Changing a nanobody against a nucleotidyltransferase substrate binding protein like protein

The target was a nucleotidyltransferase substrate binding protein like protein: MRDGIDRLLDIQEAIKEIERYAVRGRDAFLQDELVQVWMVHHLRIIGEAAARLPPDLRSASPGVPWKQVIGLRNVLVHAYFRVDPEEVWAVVNRDIPALREEVAMLLSLLGGTDGAGQPTIPS

The starting nanobody, numbered sequentially rather than by an antibody scheme, was: EVQLVESGGGLVQPGGSLTLSCAASGFTFSDYLMAWYRQAPGKKRELVAYILPDGYTEYMKSVKGRFTISRDNAKNSVYLQMNSLRAEDTAVYYCAASQPGSSTTYWGQGTLVTVSS

Backbone model:
């Protein structure tokens, strides 16, 4: 269970790092390679952390498209982008805020556990 | 005020090595994405390598395995170790710094690397 909380905290931190640059806006993202590499890096971190979540935690938030989130670990940044920057921006702008809310909810539900066993879920 | 000062450029034979340095001041260096760009005569400036605050690095395909980027947060410096240099590596090399939450990317004035037999 503590490993699952750590993976959710990793996702939450990566989302924060993405959102710090997202304030520069869409045009800055499309024109600045360093912003793009930053976003792709943290999306990969999210995908890796999601792949290591215990299945129990993924099942607790079935509205999250976990297969797609795990797939973010395969976003490549070799000698510039191989992905469409518009598609990366769409993930950052639309899908990351939704994931932020679901991760916050899961962390809140798990806040009632301290290694004693099954998670406590408020009604 | 942010300042980036590159050094270490020069003339070198093919197969040789150089270490470029970039000394930074005027900001909290450990928070910055640092990068090396280069611009050959008549070509667009291109991203060569970058290093993130968490230590993650990546390289353009043509330099991977030959170049190594590193940073020393205590010295506010980023380095580019260039080995097995080729004529096509001839360019002005620029240090760049980008900070999350800032509206701008900062650039040095560049240091010339010439690889010639």
């Amino acid at each position: 269970m503590r490993d699952g909380i750590d993976r959710l905290l990793d996702i939450q931190e990566a989302i924060k790092e993405i959102e710090r640059y997202a304030v520069r806006g869409r045009d800055a993202f499309l024109q600045d390679e360093l912003v793009q590499v930053w976003m792709v890096h943290h999306l990969r971190i999210i995908g890796e952390a999601a792949a290591r979540l215990p299945p129990d935690l993924r099942s607790a938030s079935p509205g999250v498209p976990w297969k797609q989130v795990i797939g973010l670990r395969n976003v490549l940044v070799h000698a510039y982008f191989r992905v469409d920057p518009e598609e990366v921006w769409a993930v950052v702008n639309r899908d990351i805020p939704a994931l932020r809310e679901e991760v916050a909810m899961l962390l809140s539900l798990l806040g009632g556990t301290d290694g004693a066993g099954q998670p406590t879920i408020p009604s | 005020e942010v300042q980036l000062v590159e050094s270490g450029g020069g003339l070198v034979q093919p197969g040789g090595s150089l270490t470029l340095s970039c000394a930074a001041s005027g900001f909290t260096f450990s928070d910055y994405l640092m990068a090396w760009y280069r611009q050959a005569p008549g070509k667009k400036r291109e991203l060569v390598a970058y290093i993130l605050p968490d230590g993650y690095t990546e390289y353009m395909k043509s330099v991977k395995g030959r170049f190594t980027i590193s940073r020393d947060n205590a010295k506010n410096s980023v380095y580019l170790q260039m080995n097995s240099l080729r004529a096509e590596d001839t360019a002005v090399y620029y240090c760049a710094a980008s900070q999350p939450g800032s509206s701008t990317t900062y650039w040095g004035q560049g240091t010339l690397v010439t690889v010639s037999s």

Every structure described here, and every gain, loss or tie in binding, was computed rather than measured.

The first mutant carried Y56->F, Y59->W and G101->Y. In the binder's CDR2 loop, Y56 had rested on target H41 and hydrogen-bonded to target R44, while Y59 had no regular partner. G101 in CDR3 had shared a backbone hydrogen bond with target R20. Judged against the starting design, the predicted hold was neither firmer nor looser, so the start remained the baseline. Y101 reached target E17 and R20, but F56 lacked the hydroxyl for its bond, and the effects may have cancelled.

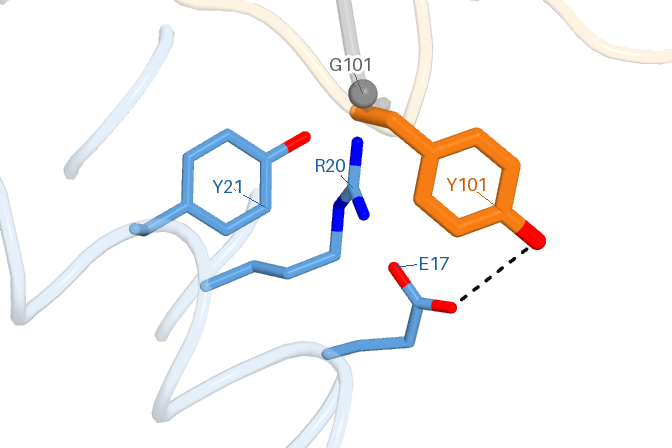
G101->Y near target E17, R20 and Y21, with the old residue gray, the new one orange and the target blue. In every panel, a dashed line is a polar contact in that particular model; the description keeps to bonds found in a majority of the models.

The second mutant combined S98->I and S102->Q in CDR3. Both serines had hydrogen-bonded to target R24, and S98 had also contacted target Y21 and L34. Following these changes, the modelled complex was less stable. I98 kept only its packing, Q102 made little contact, and binder Q99 lost its backbone bonds. Small polar residues probably suited this network better.

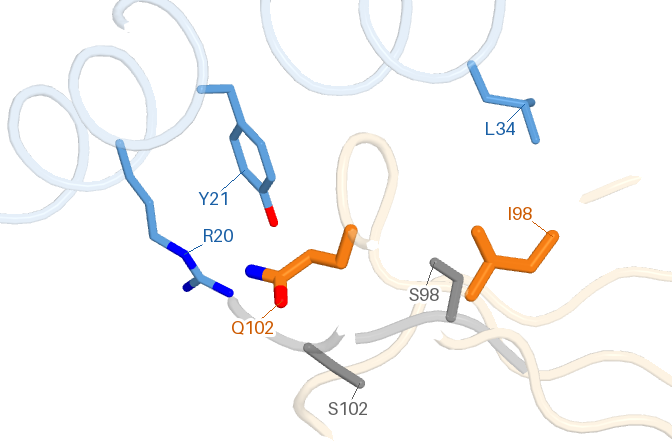
S98->I and S102->Q near target R20, Y21 and L34.

Next came A35->L in CDR1, with L52->Y and D54->T in CDR2. A35 had touched target L34, L52 had lain against target W38 and H41, and D54 had hydrogen-bonded to that histidine. This binder was predicted to stick far worse than the baseline. It could not be placed reliably, so crowding by the larger residues at 35 and 52 was only a possible explanation.

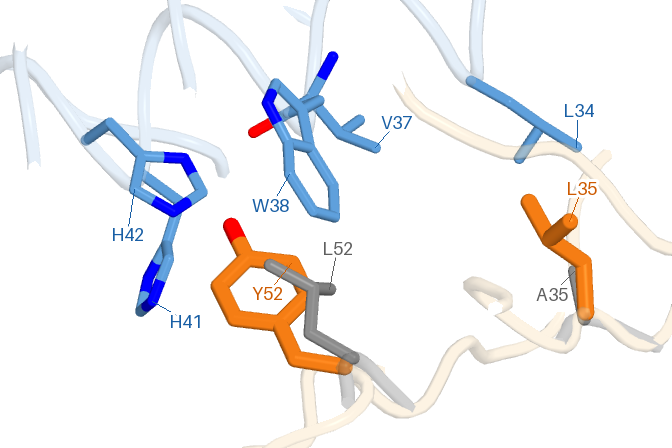
L52->Y and A35->L near target L34, V37, W38 and H41.

The fourth mutant paired E58->D with Q99->R. E58 in CDR2 had grazed target H78, and the Q99 backbone had bonded to target Y21 and R24. This one was a keeper, computed to bind better, and became the baseline. R99 retained only the bond to target Y21, but binder S98 gained one to target W38 and binder L33 reached target V37. The benefit may have been indirect, since neither new side chain made substantial contact.

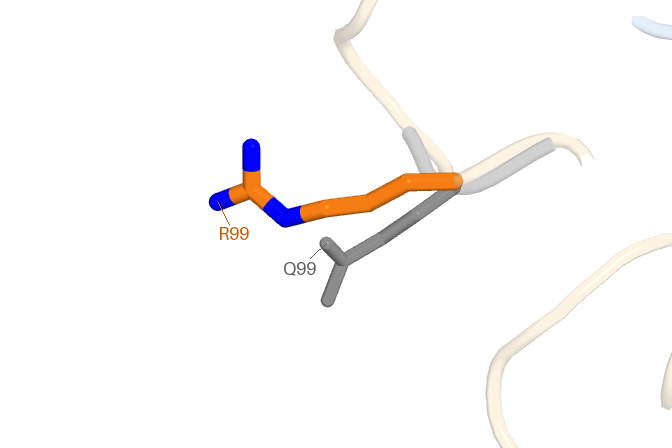
Q99->R, with no target residue near enough to draw.

A96->S and G101->Y followed, both in CDR3. A96 had brushed target L34, and the G101 backbone now bonded to target Y21. Against the baseline, the predicted hold was looser. S96 stayed marginal, while Y101 kept the bond and added packing on target E17 and R20, so the contacts did not explain the loss.

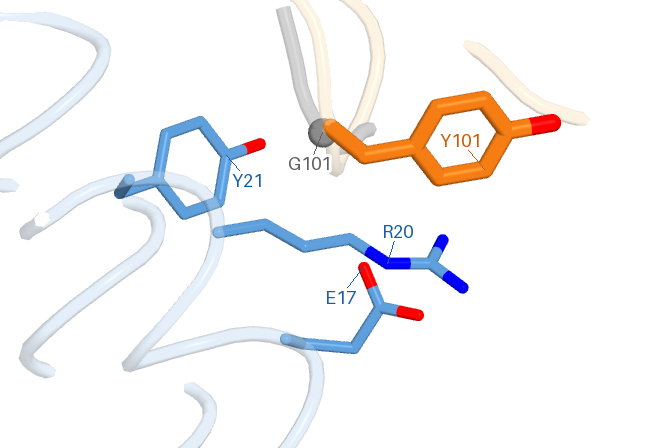
G101->Y beside target E17, R20 and Y21.

The sixth mutant carried Y50->A, L52->M and G101->Y. Y50 in CDR2 had leaned on target V37 and F81, L52 on target W38 and H41, and G101 had bonded to target Y21. Afterwards, the computed complex was far less stable. M52 met target V37 and H41, and Y101 met target R20, but A50 scarcely reached the surface. Removing an aromatic ring from a hydrophobic patch was the likeliest cost.

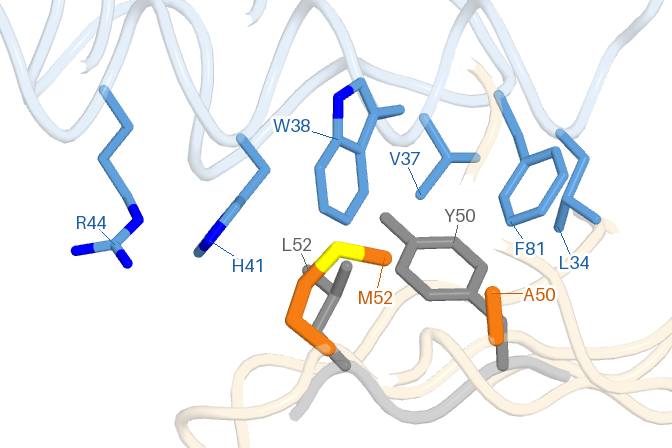
L52->M and Y50->A near target V37, W38, H41 and F81.

Then came L52->Q, Y59->W and G101->A, at positions that had respectively covered target W38 and H41, skimmed target F81 and bonded to target Y21. The binder bearing them was expected to stick far worse than the baseline. Q52 kept its neighbours, but A101 lost the backbone bond, and binder L33 and S98 both lost target W38. A polar amide may have been a poor partner for that tryptophan.

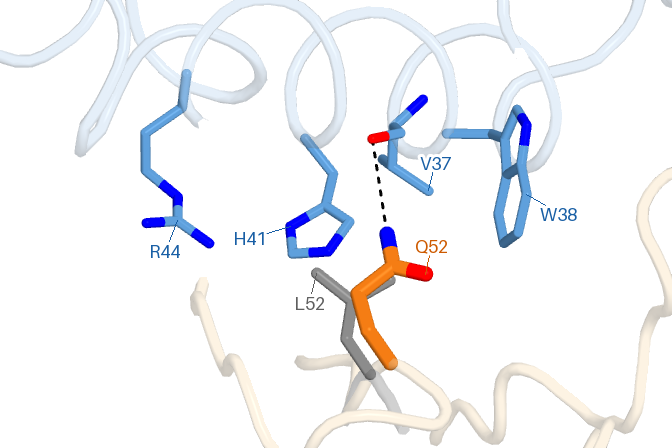
L52->Q among target V37, W38, H41 and R44.

The eighth mutant introduced L33->K, D54->F and Y59->V. L33 in CDR1 had nestled among target L34, V37 and W38, D54 had formed a salt bridge with target R44, and Y59 had grazed target F81. It was dropped, with far worse predicted binding. No dependable placement emerged, though burying a charge and removing a salt bridge were both plausible penalties.

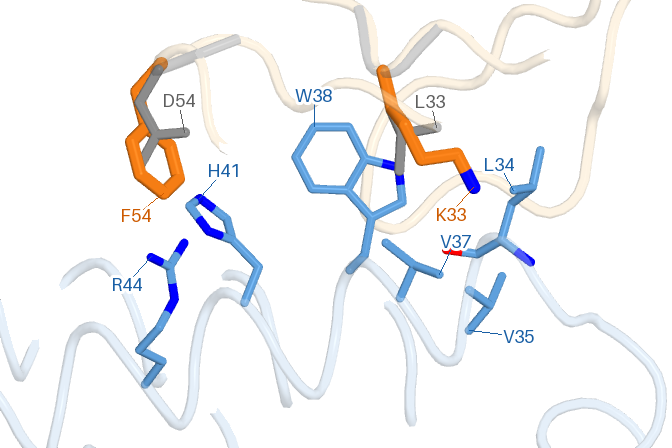
L33->K and D54->F near target L34, W38, H41 and R44.

Y32->L, A96->Y and R99->Y were tried together. Binder Y32 and A96 had lightly touched target W38 and L34 respectively, and the R99 backbone had bonded to target Y21. Relative to the baseline, the modelled hold was much looser. Y96 bonded to target D32 and pressed on target L34, but the binder shifted and Y99 lost the backbone bond. The bulk at 96 may have displaced the interface.

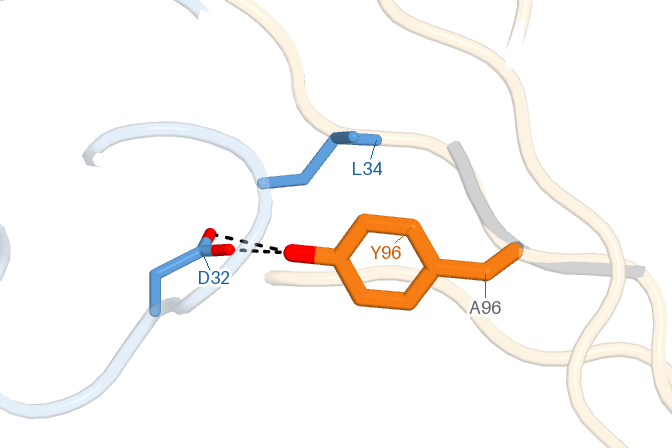
A96->Y beside target D32 and L34.

The tenth mutant combined L52->M, A97->T and G101->Y. L52 had contacted target W38 and H41, A97 nothing consistently, and G101 target Y21. Following these changes, the predicted complex was more stable, and all three entered the baseline. M52 spanned target V37, W38 and H41, T97 brushed target L34, and Y101 lay on target V23. Flexible methionine may have fitted the helix well, although no change was isolated. Two of these changes had also appeared in the sixth mutant, strengthening the suspicion against Y50->A.

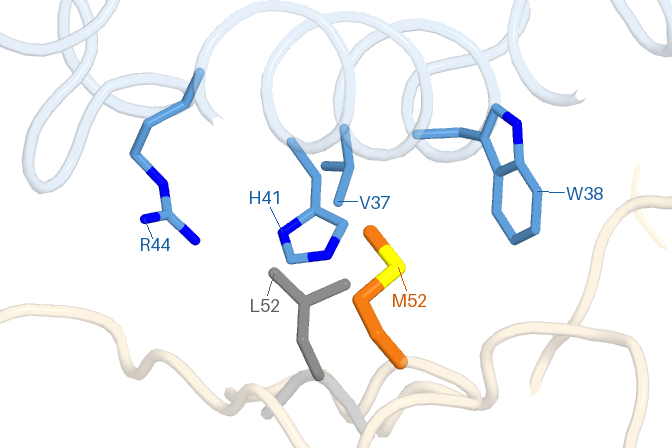
L52->M among target V37, W38, H41 and R44.

Next were Y56->L and T105->R. Y56 had rested against target H41 and R44, and T105 in CDR3 had hydrogen-bonded to target D32. This binder was computed to stick far worse than the baseline. R105 formed a salt bridge with that aspartate, but L56 no longer reached target R44. Either the lost ring or the bulky arginine could have outweighed the new charge pair.

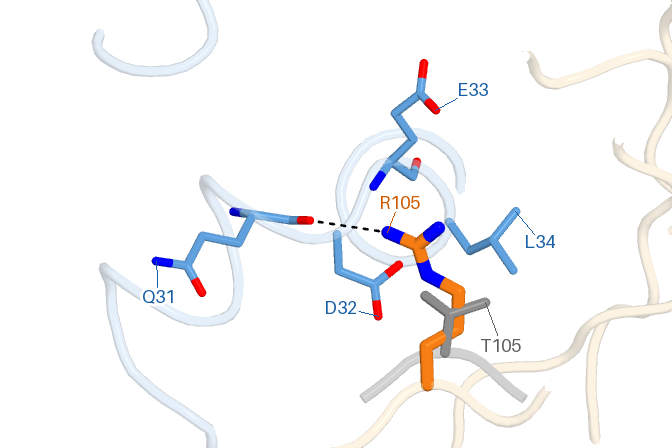
T105->R near target Q31, D32, E33 and L34.

The twelfth mutant carried L33->H, Y59->Q and Y101->K. L33 had sat against target L34 and W38, Y59 had skimmed target F81, and Y101 had covered target V23. The prediction was no gain and no loss, and the baseline stood. H33 kept its packing, added target Y21 and bonded to the backbone of target L34, perhaps offsetting the lack of steady contacts from Q59 and K101.

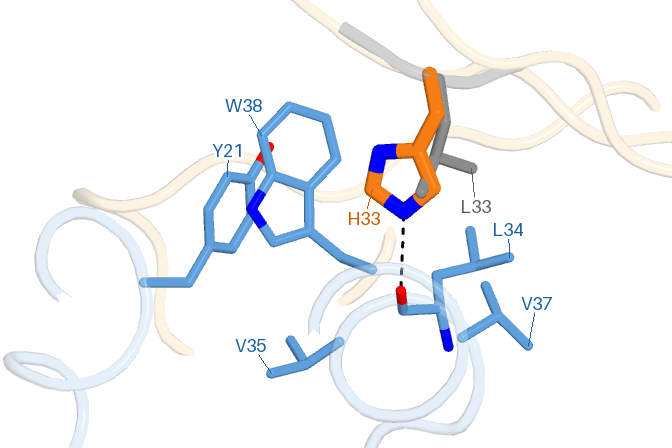
L33->H near target Y21, L34, V37 and W38.

M52->E, Y101->G and S102->A came next. M52 had spanned target V37, W38 and H41, Y101 had touched target V23, and the S102 backbone had bonded to target R24. Judged against the baseline, the computed hold was far looser. A102 preserved its bond, but G101 lost contact and E52 kept only target H41. A carboxylate probably suited this largely nonpolar surface badly.

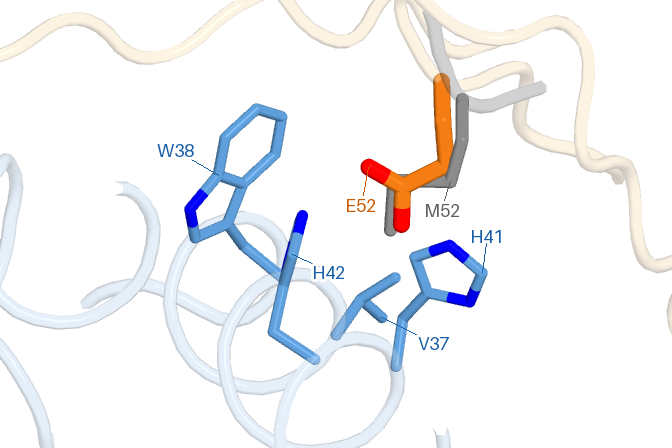
M52->E near target V37, W38, H41 and H42.

The fourteenth mutant introduced L33->P, A96->S and S103->G. L33 had packed against target L34 and W38, while A96 and S103 had grazed target L34 and R24 respectively. With these changes the modelled complex was more stable, and it became the baseline. P33 kept both partners, S96 remained marginal, and the backbones of G103 and Y101 bonded to target R24 and R20 respectively. Proline may have steadied CDR1 while glycine let CDR3 settle.

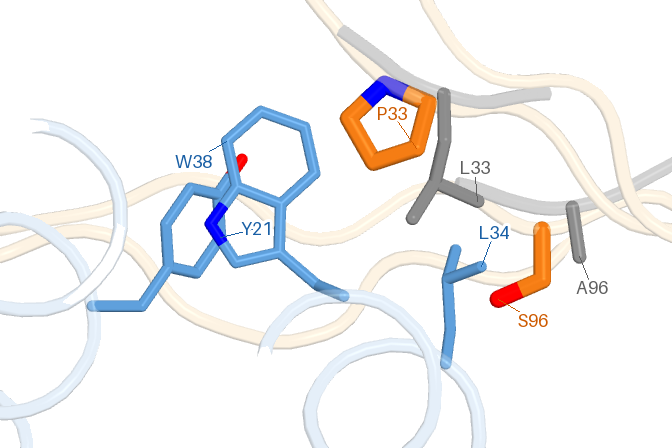
L33->P and A96->S near target Y21, L34 and W38.

A35->K, M52->L and Y56->H followed. A35 had touched target L34, M52 target V37, W38 and H41, and Y56 target H41 and R44. The resulting binder was predicted to stick far worse than the baseline. Its placement was too uncertain to read contacts from. Leucine had served at 52 before, making lysine beside a hydrophobic target residue a stronger suspect, though H56 could also have contributed.

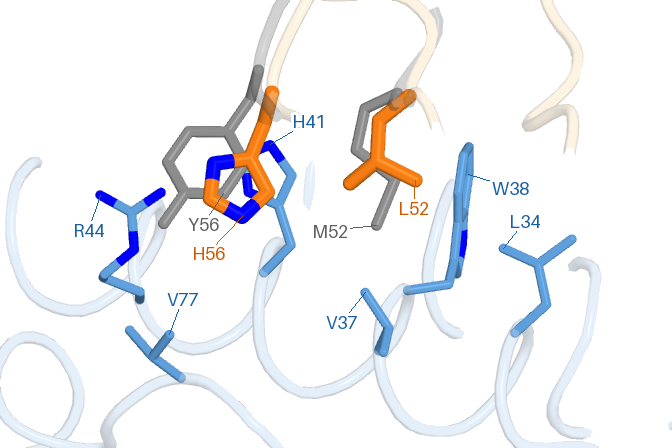
M52->L and Y56->H near target V37, W38, H41 and R44.

The sixteenth mutant paired P33->L with R99->N. P33 had lain on target L34 and W38, and the R99 backbone had bonded to target R24. It was discarded, being computed to bind far worse. L33 kept the same partners, but N99 lost its bond, as did binder Y101 with target R20. Since leucine had been tolerated earlier, a disturbed CDR3 plausibly contributed.

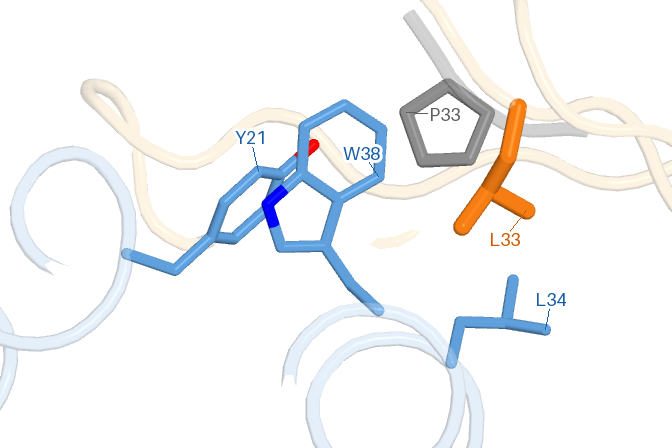
P33->L beside target Y21, L34 and W38.

Another mutant carried D54->H, Y56->T and T104->V. D54 and Y56 had hydrogen-bonded to target H41 and R44 respectively, and T104 had brushed target R24. Compared with the baseline, the predicted hold was looser. V104 stayed peripheral and T56 still touched target H41, but both hydrogen bonds disappeared, which probably accounted for the loss.

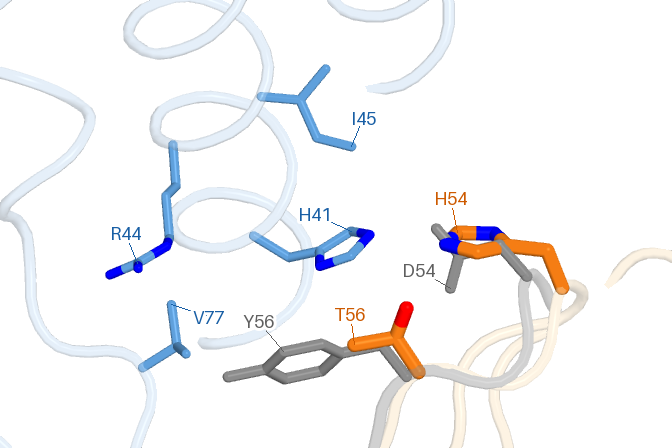
Y56->T and D54->H near target H41, R44, I45 and V77.

The eighteenth mutant combined D54->N, Y56->R and Y101->W. The old residues had bonded to target H41, R44 and R20, in that order. Following these changes, the computed complex was far less stable. W101 kept its backbone bond and added target V23, but N54 hardly reached target H41, and R56 sat close to target R44, where like charges probably repelled.

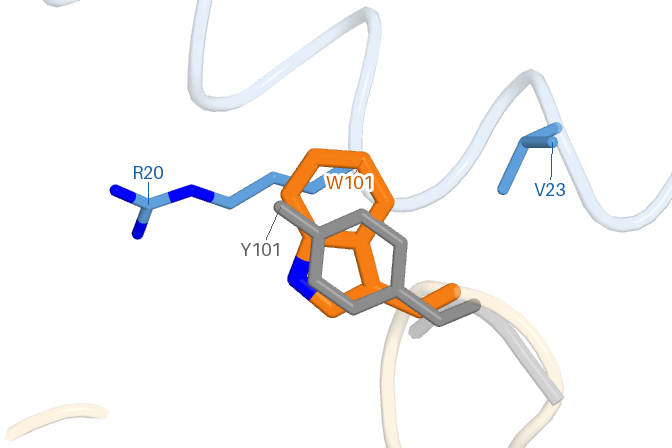
Y101->W beside target R20 and V23.

The best design overall was the fourteenth mutant, which had accumulated L33->P, L52->M, E58->D, A96->S, A97->T, Q99->R, G101->Y and S103->G. It was predicted to bind far better than the start, with a confidently modelled interface.

Its sequence was: EVQLVESGGGLVQPGGSLTLSCAASGFTFSDYPMAWYRQAPGKKRELVAYIMPDGYTDYMKSVKGRFTISRDNAKNSVYLQMNSLRAEDTAVYYCSTSRPYSGTTYWGQGTLVTVSS

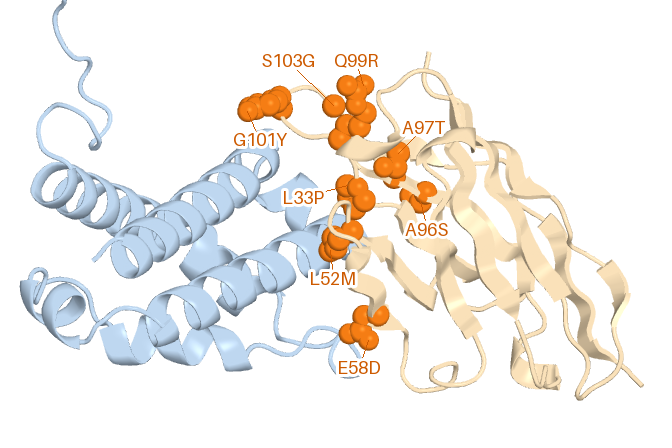
The final complex, with the target pale blue, the binder pale orange and side chains differing from the start as orange spheres.

Because changes came in groups, preferences at single positions remained inferences. The predictions favored a close, uncharged cover over target L34, V37 and W38, supplied by binder proline at 33, alanine at 35, an aromatic ring at 50, and methionine or leucine at 52. Beside this patch, they favored binder D54 and Y56 as hydrogen-bonding partners for target H41 and R44. In CDR3, they favored small polar S98 and T105 facing target D32, with R99, P100, Y101 and G103 holding the loop against target R20, Y21 and R24, largely through backbone bonds, although position 101 tolerated variety. They disfavored mutants with lysine at 33 or 35, bulk at 35, 96 or 98, a polar or charged residue at 52, no ring at 50, or a positive charge facing target R44.